Side-chain replacements in a nanobody designed against a Trm112 family protein

The surface that the nanobody covered on its target, a Trm112 family protein, combined a strand near the N terminus with helical and loop residues near the C terminus. It presented backbone hydrogen-bonding groups, hydrophobic side chains and several lysines and arginines. All structures and binding outcomes described here were computed, not measured.

Target sequence: MKYPTVDIIACPTCKYYPLNLKVFRETKVRAPSVTRKPFCEIFCALHNKYVIELTHIDCEECLTHDIVWGILCCPNCKEYYPIILGVPIMYPPYLRQNLRIKALLNIFTRKFRLDLANILCNT

Starting nanobody sequence: QVQLQESGGGLVQAGGSLRLSCAVSGITLSSDNMYWYRQAPGKQRELVAIIFVNGQTFYADSAKGRFTISRDNTKNTVYLQMDNLKPEDTAVYYCNAFEDDREYWGQGTQVTVSS

Co-folded model of the target and the binder:
């Protein structure tokens, strides 16, 4: 997942925007050319600020980051959405009952020894 | 080899402050989450604070508003600033990290808060 993904997503449960990103692991990758001045329109997840609040933005550096493990937290409803092997799982908790999603969540929990993902999103 | 070395613990009066340091070797500090835990006598080890790769933080309710986690990548060191200390903050404090799916712990530093 790229940091600009946060600019274009809202909470799938309550529609709150923007989500709060907590990165557990990322890799550095070769970035494409940036063709517009702020790459994001509304929210810059690299700096955790609205684009209008920024005085300087390095979108080439931003796009070199690839988020492998992380959590998207909703500040409004306190739901969490894990990022697993670079893929954000943007389903409400009741849709996470299938065995593939449960297996991926167990891998995340075991890898980082954190069964506290929902607590990390609660104030 | 990865090593974590805590320092800065000691005896302090209630209402006082301490800054804990965790010197890190064998990994690049900015690439991993860093954690502070504590363990009081007769209690289970509990999470105190996290600093994430992207600089976001988390604090346990017992630490919120009084403790600040930070890092200095040039010194490869993580800090825990503890303000307005209370007797219930008395514990051994540990720093913790992951590297290549392996968990690393420091030896701990004792913090004792007298009333």
């Amino acid at each position: 997942m790229k940091y600009p993904t946060v600019d274009i997503i809202a909470c799938p449960t309550c529609k709150y925007y923007p989500l709060n990103l907590k990165v557990f692991r990322e890799t550095k990758v070769r970035a494409p050319s940036v063709t517009r001045k702020p790459f994001c329109e509304i929210f810059c997840a690299l700096h955790n600020k609205y684009v209008i609040e920024l005085t300087h933005i390095d979108c080439e550096e931003c796009l070199t980051h690839d988020i492998v493990w992380g959590i998207l937290c909703c500040p409004n409803c306190k739901e969490y959405y894990p990022i697993i092997l670079g893929v954000p799982i943007m389903y409400p908790p009741y849709l996470r009952q299938n065995l593939r999603i449960k297996a991926l969540l167990n891998i995340f929990t075991r890898k980082f020894r954190l069964d506290l993902a929902n607590i990390l999103c609660n104030t | 080899q990865v090593q974590l070395q805590e320092s800065g613990g000691g005896l302090v009066q209630a209402g006082g402050s301490l800054r804990l340091s965790c010197a890190v070797s064998g990994i690049t500090l900015s690439s991993d989450n860093m954690y502070w835990y504590r363990q009081a006598p007769g209690k289970q080890r509990e999470l105190v604070a996290i600093i994430f790769v992207n600089g976001q933080t988390f604090y346990a309710d017992s630490a919120k508003g009084r403790f600040t986690i930070s890092r200095d990548n040039t010194k490869n060191t993580v800090y825990l600033q503890m303000d307005n200390l209370k007797p219930e903050d008395t514990a051994v404090y540990y720093c913790n990290a992951f590297e290549d799916d392996r968990e690393y712990w420091g030896q701990g530093t004792q913090v004792t808060v007298s009333s």

Residues were numbered sequentially along each chain, not by an antibody scheme. Initially, the binder's CDR1 lay against target Phe24 and Arg25, CDR2 spanned the strand and the helical residues Ile119 and Leu120, and CDR3 met target Lys111 to Arg113. Each candidate was made from, and compared with, the best design so far, termed the parent.

Candidate 1 combined Ser31Thr in CDR1 with Phe98His in CDR3. Ser31 had grazed target Arg25, while Phe98 had rested against target Phe112 and Arg113. The variant was predicted to bind worse than the parent and was discarded. Thr31 made a backbone hydrogen bond to target Arg25, but His98 kept only the Arg113 contact, and binder Val53 and Asn54 lost their hydrogen bonds to the strand backbone. That loosening may explain the result, although neither replacement could be singled out.

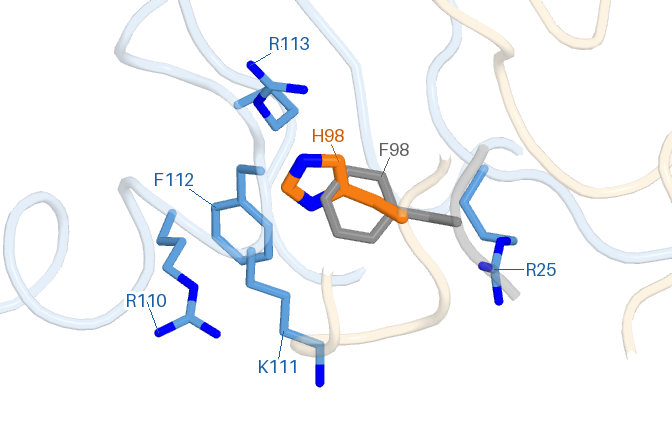
Phe98His beside target Arg25 and Arg110 to Arg113, with the old side chain in gray, the new one in orange and target residues in blue. Here and below, any dashes link polar atoms that lie close in one sampled model; the text goes by what most predictions agree on, which may be fewer bonds.

Candidate 2 carried Phe52Met and Asp101Trp. Phe52, in CDR2, had touched target Lys22, Val23, Phe24 and Leu120, and Asp101, in CDR3, had formed a salt bridge with target Lys111. Predicted affinity fell sharply, and the parent was retained. No reliable binding arrangement emerged. Removing a ring that joined strand and helix was a plausible cause, but the tryptophan may also have contributed.

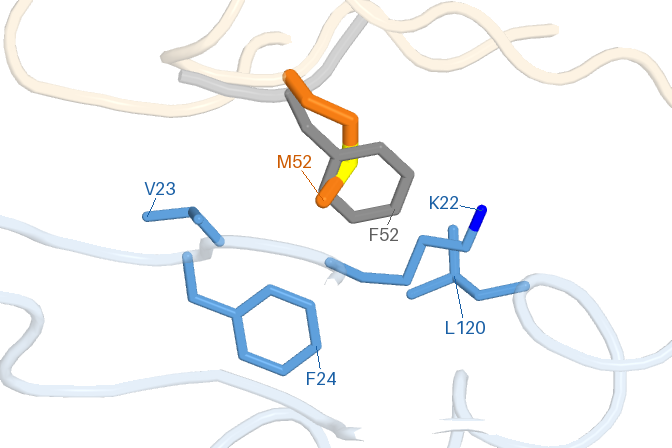
Phe52Met with target Lys22, Val23, Phe24 and Leu120.

Candidate 3 introduced Asp32Tyr alone, at a CDR1 position that had been salt-bridged to target Arg25. The computed verdict was a gain, and this design became the parent. Tyr32 lay against the same arginine. An aromatic face can cover an arginine's flat guanidinium group and aliphatic stem, which here seemed worth more than charge pairing.

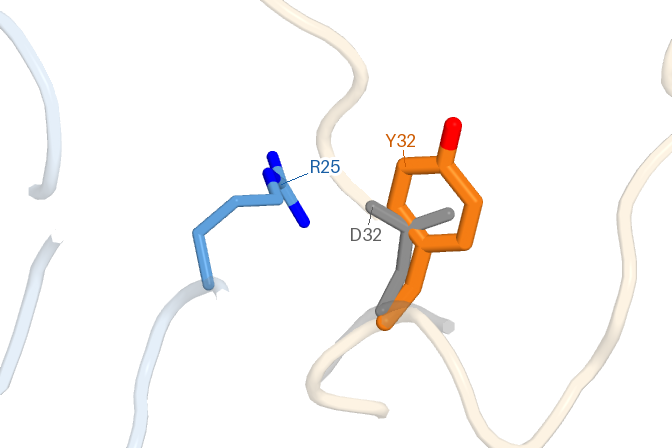
Asp32Tyr with target Arg25.

Candidate 4 combined Tyr35Ser, Phe52Thr and Gln56Arg. Tyr35, in CDR1, had made no consistent contact, Phe52 had bridged the target's strand and helix, and Gln56, in CDR2, had hydrogen-bonded to target Asn20. With these replacements, the modelled interaction was far weaker than the parent's, and none was kept. The binder could not be placed with confidence. Loss of the Phe52 ring was again suspect, as was a new positive charge near target Lys22.

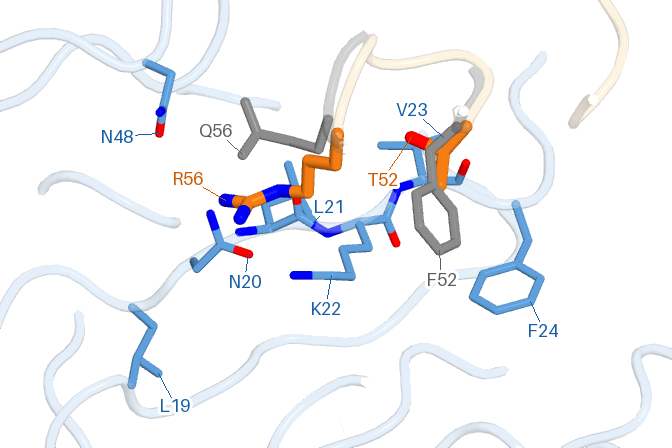
Gln56Arg and Phe52Thr, laid onto the parent's pose, with target Leu19 to Phe24 and Asn48.

Candidate 5 paired Asn33Ala with Asp101Tyr. Asn33, in CDR1, had leaned on target Phe24, whereas Asp101 had no persistent contact in this parent. The variant was predicted to bind better, and both replacements were carried forward. Ala33 still touched target Phe24 and added a backbone-to-backbone hydrogen bond with it, while Tyr101 lay against target Lys111. Binder Ser31 and Gln56 gained bonds to the backbone of target Glu26 and Leu21, respectively, although binder Glu103 lost its salt bridge to target Arg113. The smaller alanine may have let CDR1 settle closer to the strand, but its share of the gain was not isolated.

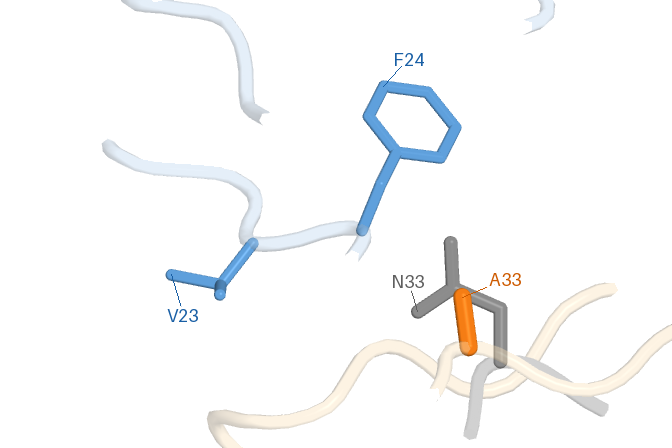
Asn33Ala with target Val23 and Phe24.

Candidate 6 carried Ala33Thr with Ile50Val and Phe58Tyr in CDR2. Ala33 had engaged target Phe24, Ile50 had brushed target Leu116 and Leu120, and Phe58 had covered target Ile119, Leu120 and Thr123. Predicted affinity was greatly reduced, and the parent stood. Thr33 added hydrogen bonds to the strand backbone, Val50 brushed only Leu120, and Tyr58 kept the old contacts, while binder Tyr35 lost its contact with target Phe24. These modest shifts did not readily explain so large a loss.

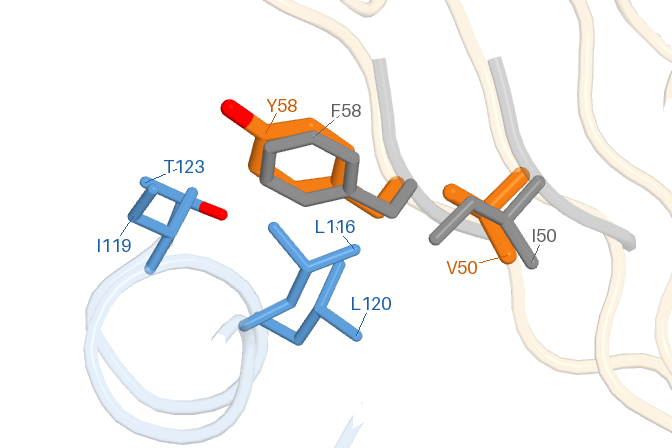
Phe58Tyr and Ile50Val with target Leu116, Ile119, Leu120 and Thr123.

Candidate 7 combined Phe52Tyr, Phe58Val and Phe98Tyr. Phe52 and Phe58 had shared target Leu120 among their contacts, and Phe98 had rested on target Arg113. The computed verdict was a loss, and the set was dropped. Tyr52 and Val58 both lost Leu120, Tyr98 only skimmed the target, and binder framework residue Tyr37 lost a hydrogen bond to target Arg113. Poorer hydrophobic coverage probably outweighed the restored salt bridge from binder Glu103.

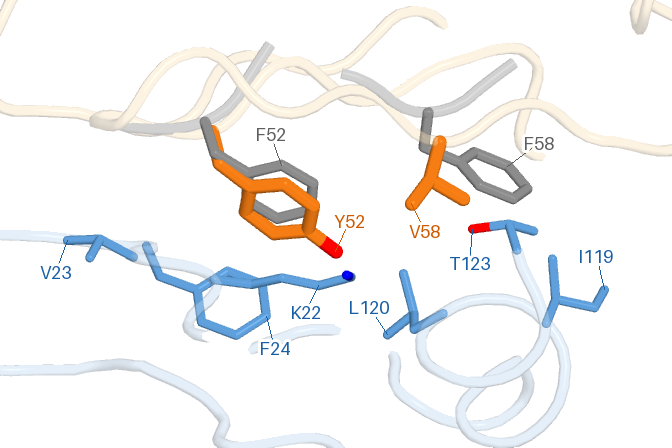
Phe52Tyr and Phe58Val with target Lys22 to Phe24, Ile119, Leu120 and Thr123.

Candidate 8, Tyr32Phe, removed the hydroxyl from the ring lying on target Arg25. Its modelled interaction roughly matched that of the parent, which kept Tyr32. Phe32 met the same arginine, suggesting that the ring mattered more than the hydroxyl.

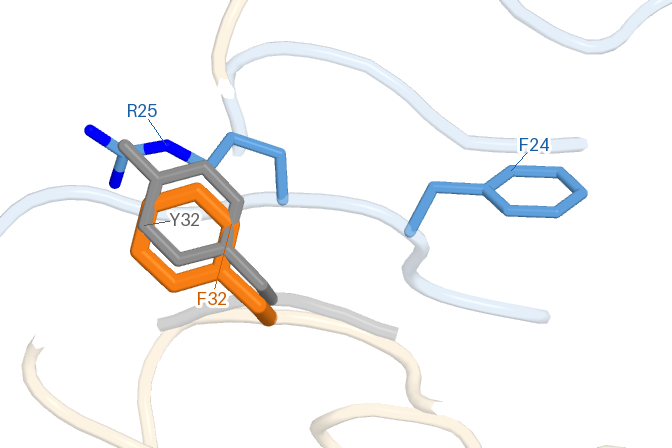
Tyr32Phe with target Phe24 and Arg25.

Candidate 9 carried Tyr32Asp, Val53Asp and Asp100Val. Tyr32 had covered target Arg25, with which CDR3 residue Asp100 had formed a salt bridge. Val53 had touched target Val23 and Glu26 and paired with the Val23 backbone. The variant was predicted to bind far worse and was discarded. It gave no dependable complex. Both interactions with Arg25 had been altered, and Asp53 may have been repelled by target Glu26.

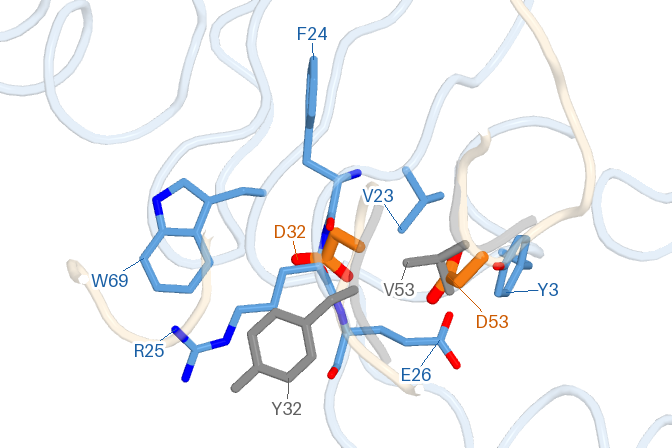
Val53Asp and Tyr32Asp, laid onto the parent's pose, with target Tyr3, Val23 to Glu26 and Trp69.

Candidate 10 made the single replacement Phe58Tyr, in the ring covering target Ile119, Leu120 and Thr123. Predicted affinity was essentially unchanged, and Phe58 stayed. Tyr58 preserved those contacts. Its tolerance suggested that the loss in candidate 6 arose from Ala33Thr, Ile50Val or the combination of replacements.

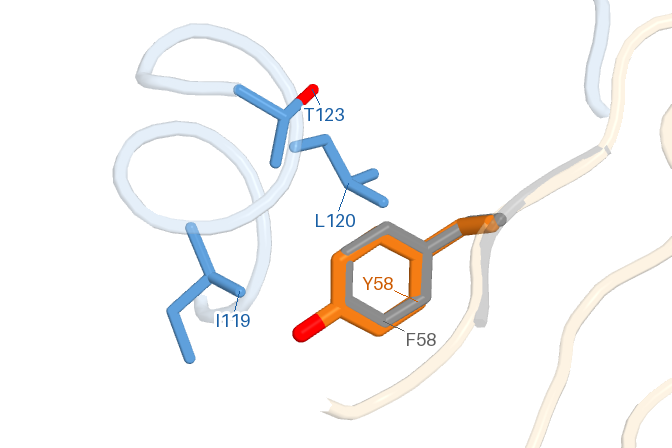
Phe58Tyr with target Ile119, Leu120 and Thr123.

Candidate 11 paired Tyr32Asn with Ala33Arg, at positions that had contacted target Arg25 and Phe24, respectively. The computed verdict was a large loss, leaving the parent in place. No trustworthy arrangement was obtained. A long, charged side chain at position 33 may have obstructed backbone pairing, while asparagine offered Arg25 no aromatic face.

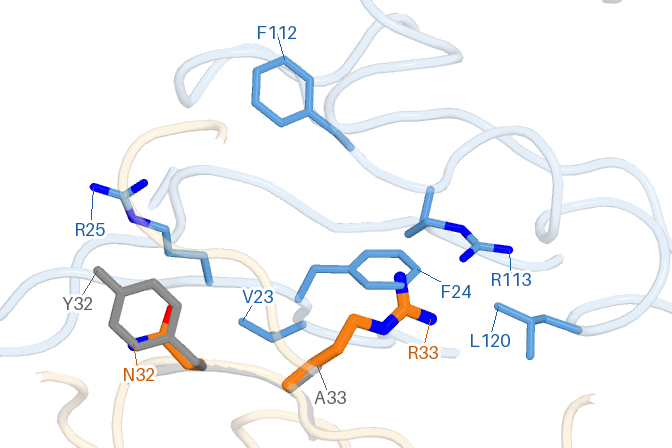
Ala33Arg and Tyr32Asn, laid onto the parent's pose, with target Val23 to Arg25, Phe112, Arg113 and Leu120.

Candidate 12 combined Ser31Thr, Phe98Glu and Glu103Asp. Ser31 had paired with the backbone of target Glu26, Phe98 had rested on target Arg113, and Glu103, in CDR3, had lacked a stable partner. Carrying these replacements, the binder formed a stronger modelled interaction and became the new parent. Thr31 kept the backbone bond and also pressed against Glu26, while Glu98 and Asp103 formed salt bridges with target Lys111 and Arg113, respectively. Binder Gln56 lost a hydrogen bond to target Lys22. Charge complementarity with the basic patch was a likely benefit, although the individual contributions were not separated.

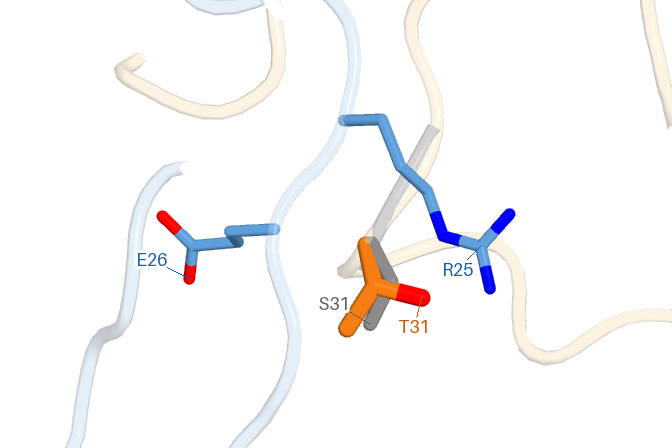
Ser31Thr with target Arg25 and Glu26.

Candidate 13 introduced Gln56Met. The glutamine had hydrogen-bonded to target Asn20 and the Leu21 backbone and had lain along Lys22. The variant was predicted to bind about as well as the parent and was not adopted. Met56 kept only the Lys22 contact, so those hydrogen bonds apparently added little, perhaps because water competed for them.

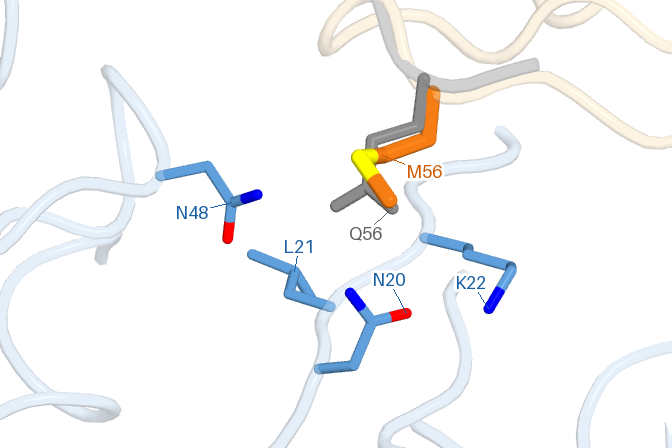
Gln56Met with target Asn20, Leu21, Lys22 and Asn48.

Candidate 14 carried Asn54Arg in CDR2. Asn54 had touched target Tyr3 and Val23 and hydrogen-bonded to the backbone of Leu21 and Val23. Predicted affinity was reduced, and Asn54 was kept. Arg54 hydrogen-bonded to target Tyr3, reached Leu46 and formed a salt bridge with Glu26, but made neither backbone bond. The new contacts seemingly could not replace a short amide fitted to the strand.

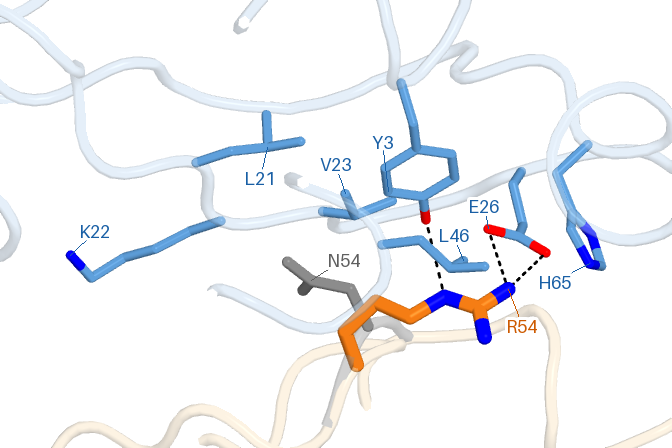
Asn54Arg with target Tyr3, Leu21 to Val23, Glu26, Leu46 and His65.

Candidate 15 paired Asn96Trp with Asp103Glu in CDR3. Asn96 had only grazed target Arg113, the salt-bridge partner of Asp103. The computed verdict was neutral, and the parent was retained. Trp96 lay against target Phe112 and Arg113, Glu103 maintained the salt bridge, and binder Tyr35 shifted from target Phe24 to Phe112. The added contacts may have been offset by that lost from the strand.

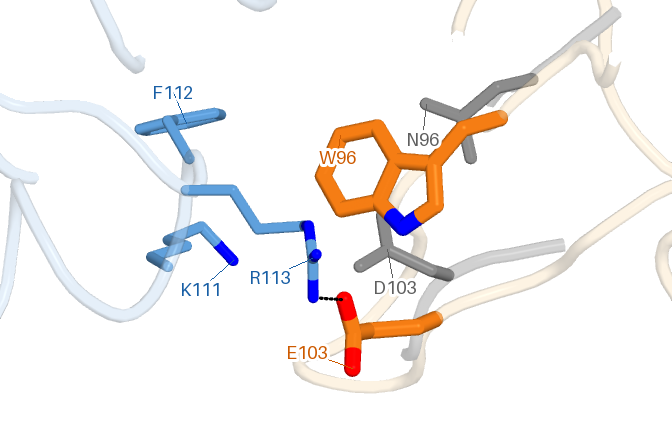
Asn96Trp and Asp103Glu with target Lys111, Phe112 and Arg113.

Candidate 16 combined Phe52Ile and Phe58Ser. Together, the two rings had covered target Lys22 to Phe24, Ile119, Leu120 and Thr123. The modelled interaction was far weaker than the parent's, and both replacements were rejected. Ile52 lost target Val23 and Leu120, and Ser58 scarcely reached the surface. The smaller side chains probably left this hydrophobic patch poorly filled.

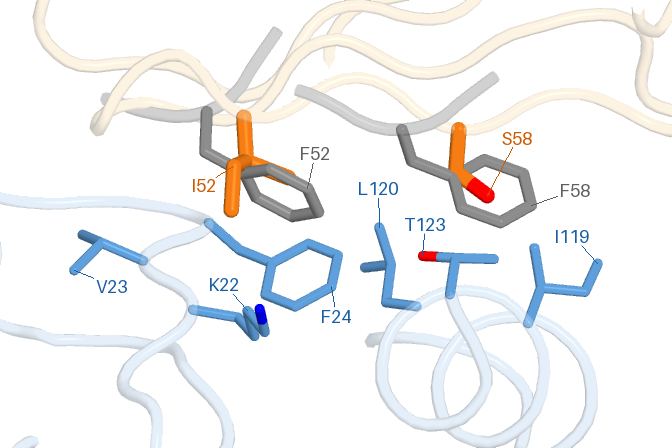
Phe52Ile and Phe58Ser with target Lys22 to Phe24, Ile119, Leu120 and Thr123.

Candidate 17, Asn54Met, replaced the amide bonded to the backbone of target Leu21 and Val23. The variant was predicted to bind worse and was set aside. Met54 touched target Tyr3 and Leu46 without those bonds, and binder Glu98 lost its salt bridge. As with Arg54, binder Gln56 also lost its bond to target Asn20. Both results at position 54 suggested that asparagine's bonds to the strand were hard to replace.

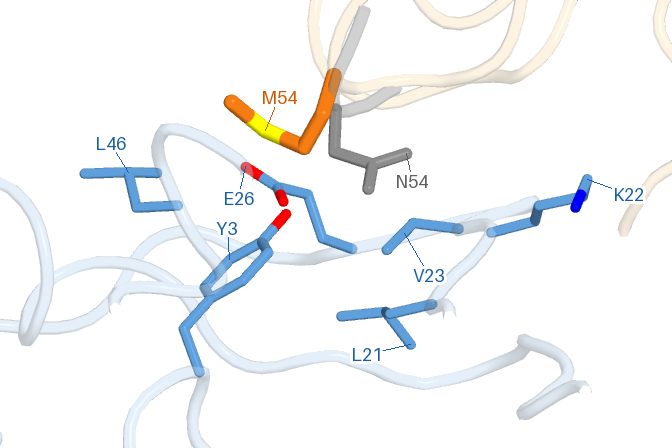
Asn54Met with target Tyr3, Leu21 to Val23, Glu26 and Leu46.

The best design overall was candidate 12, which carried Ser31Thr, Asp32Tyr, Asn33Ala, Phe98Glu, Asp101Tyr and Glu103Asp. It was predicted to bind far better than the starting nanobody, and its interface was modelled with confidence.

Final nanobody sequence: QVQLQESGGGLVQAGGSLRLSCAVSGITLSTYAMYWYRQAPGKQRELVAIIFVNGQTFYADSAKGRFTISRDNTKNTVYLQMDNLKPEDTAVYYCNAEEDYRDYWGQGTQVTVSS

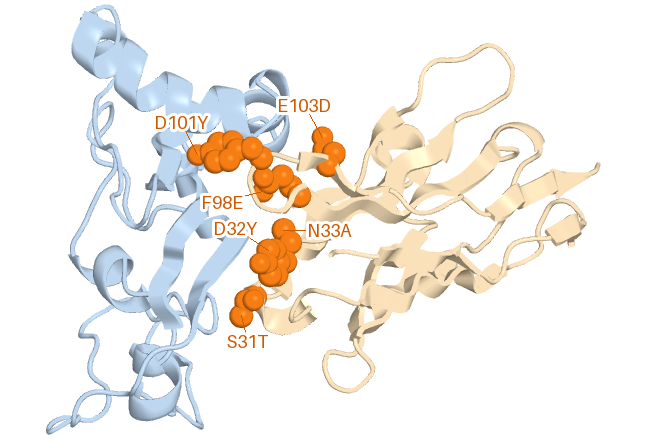
The whole final complex, with the target in pale blue, the binder in pale orange and side chains that differ from the start as orange spheres.

Taken together, the predictions favored a binder that followed the target strand from Leu21 to Glu26, bonding to its backbone through the main chain of binder positions 31, 33 and 53 and the amide of Asn54. They favored a small residue at binder position 33, an aromatic ring at 32 against target Arg25, and phenylalanine at 52 with phenylalanine or tyrosine at 58 over the hydrophobic patch around target Leu120. In CDR3, the preferred combination placed glutamate at 98 and tyrosine at 101 against target Lys111, with an acidic residue at 103 facing target Arg113. Binder position 56 accepted glutamine or methionine. The predictions disfavored long side chains at binder position 54 and, on the evidence of combined replacements only, exchanging Phe52, shrinking Phe58, enlarging Ala33 or placing an acid at position 53.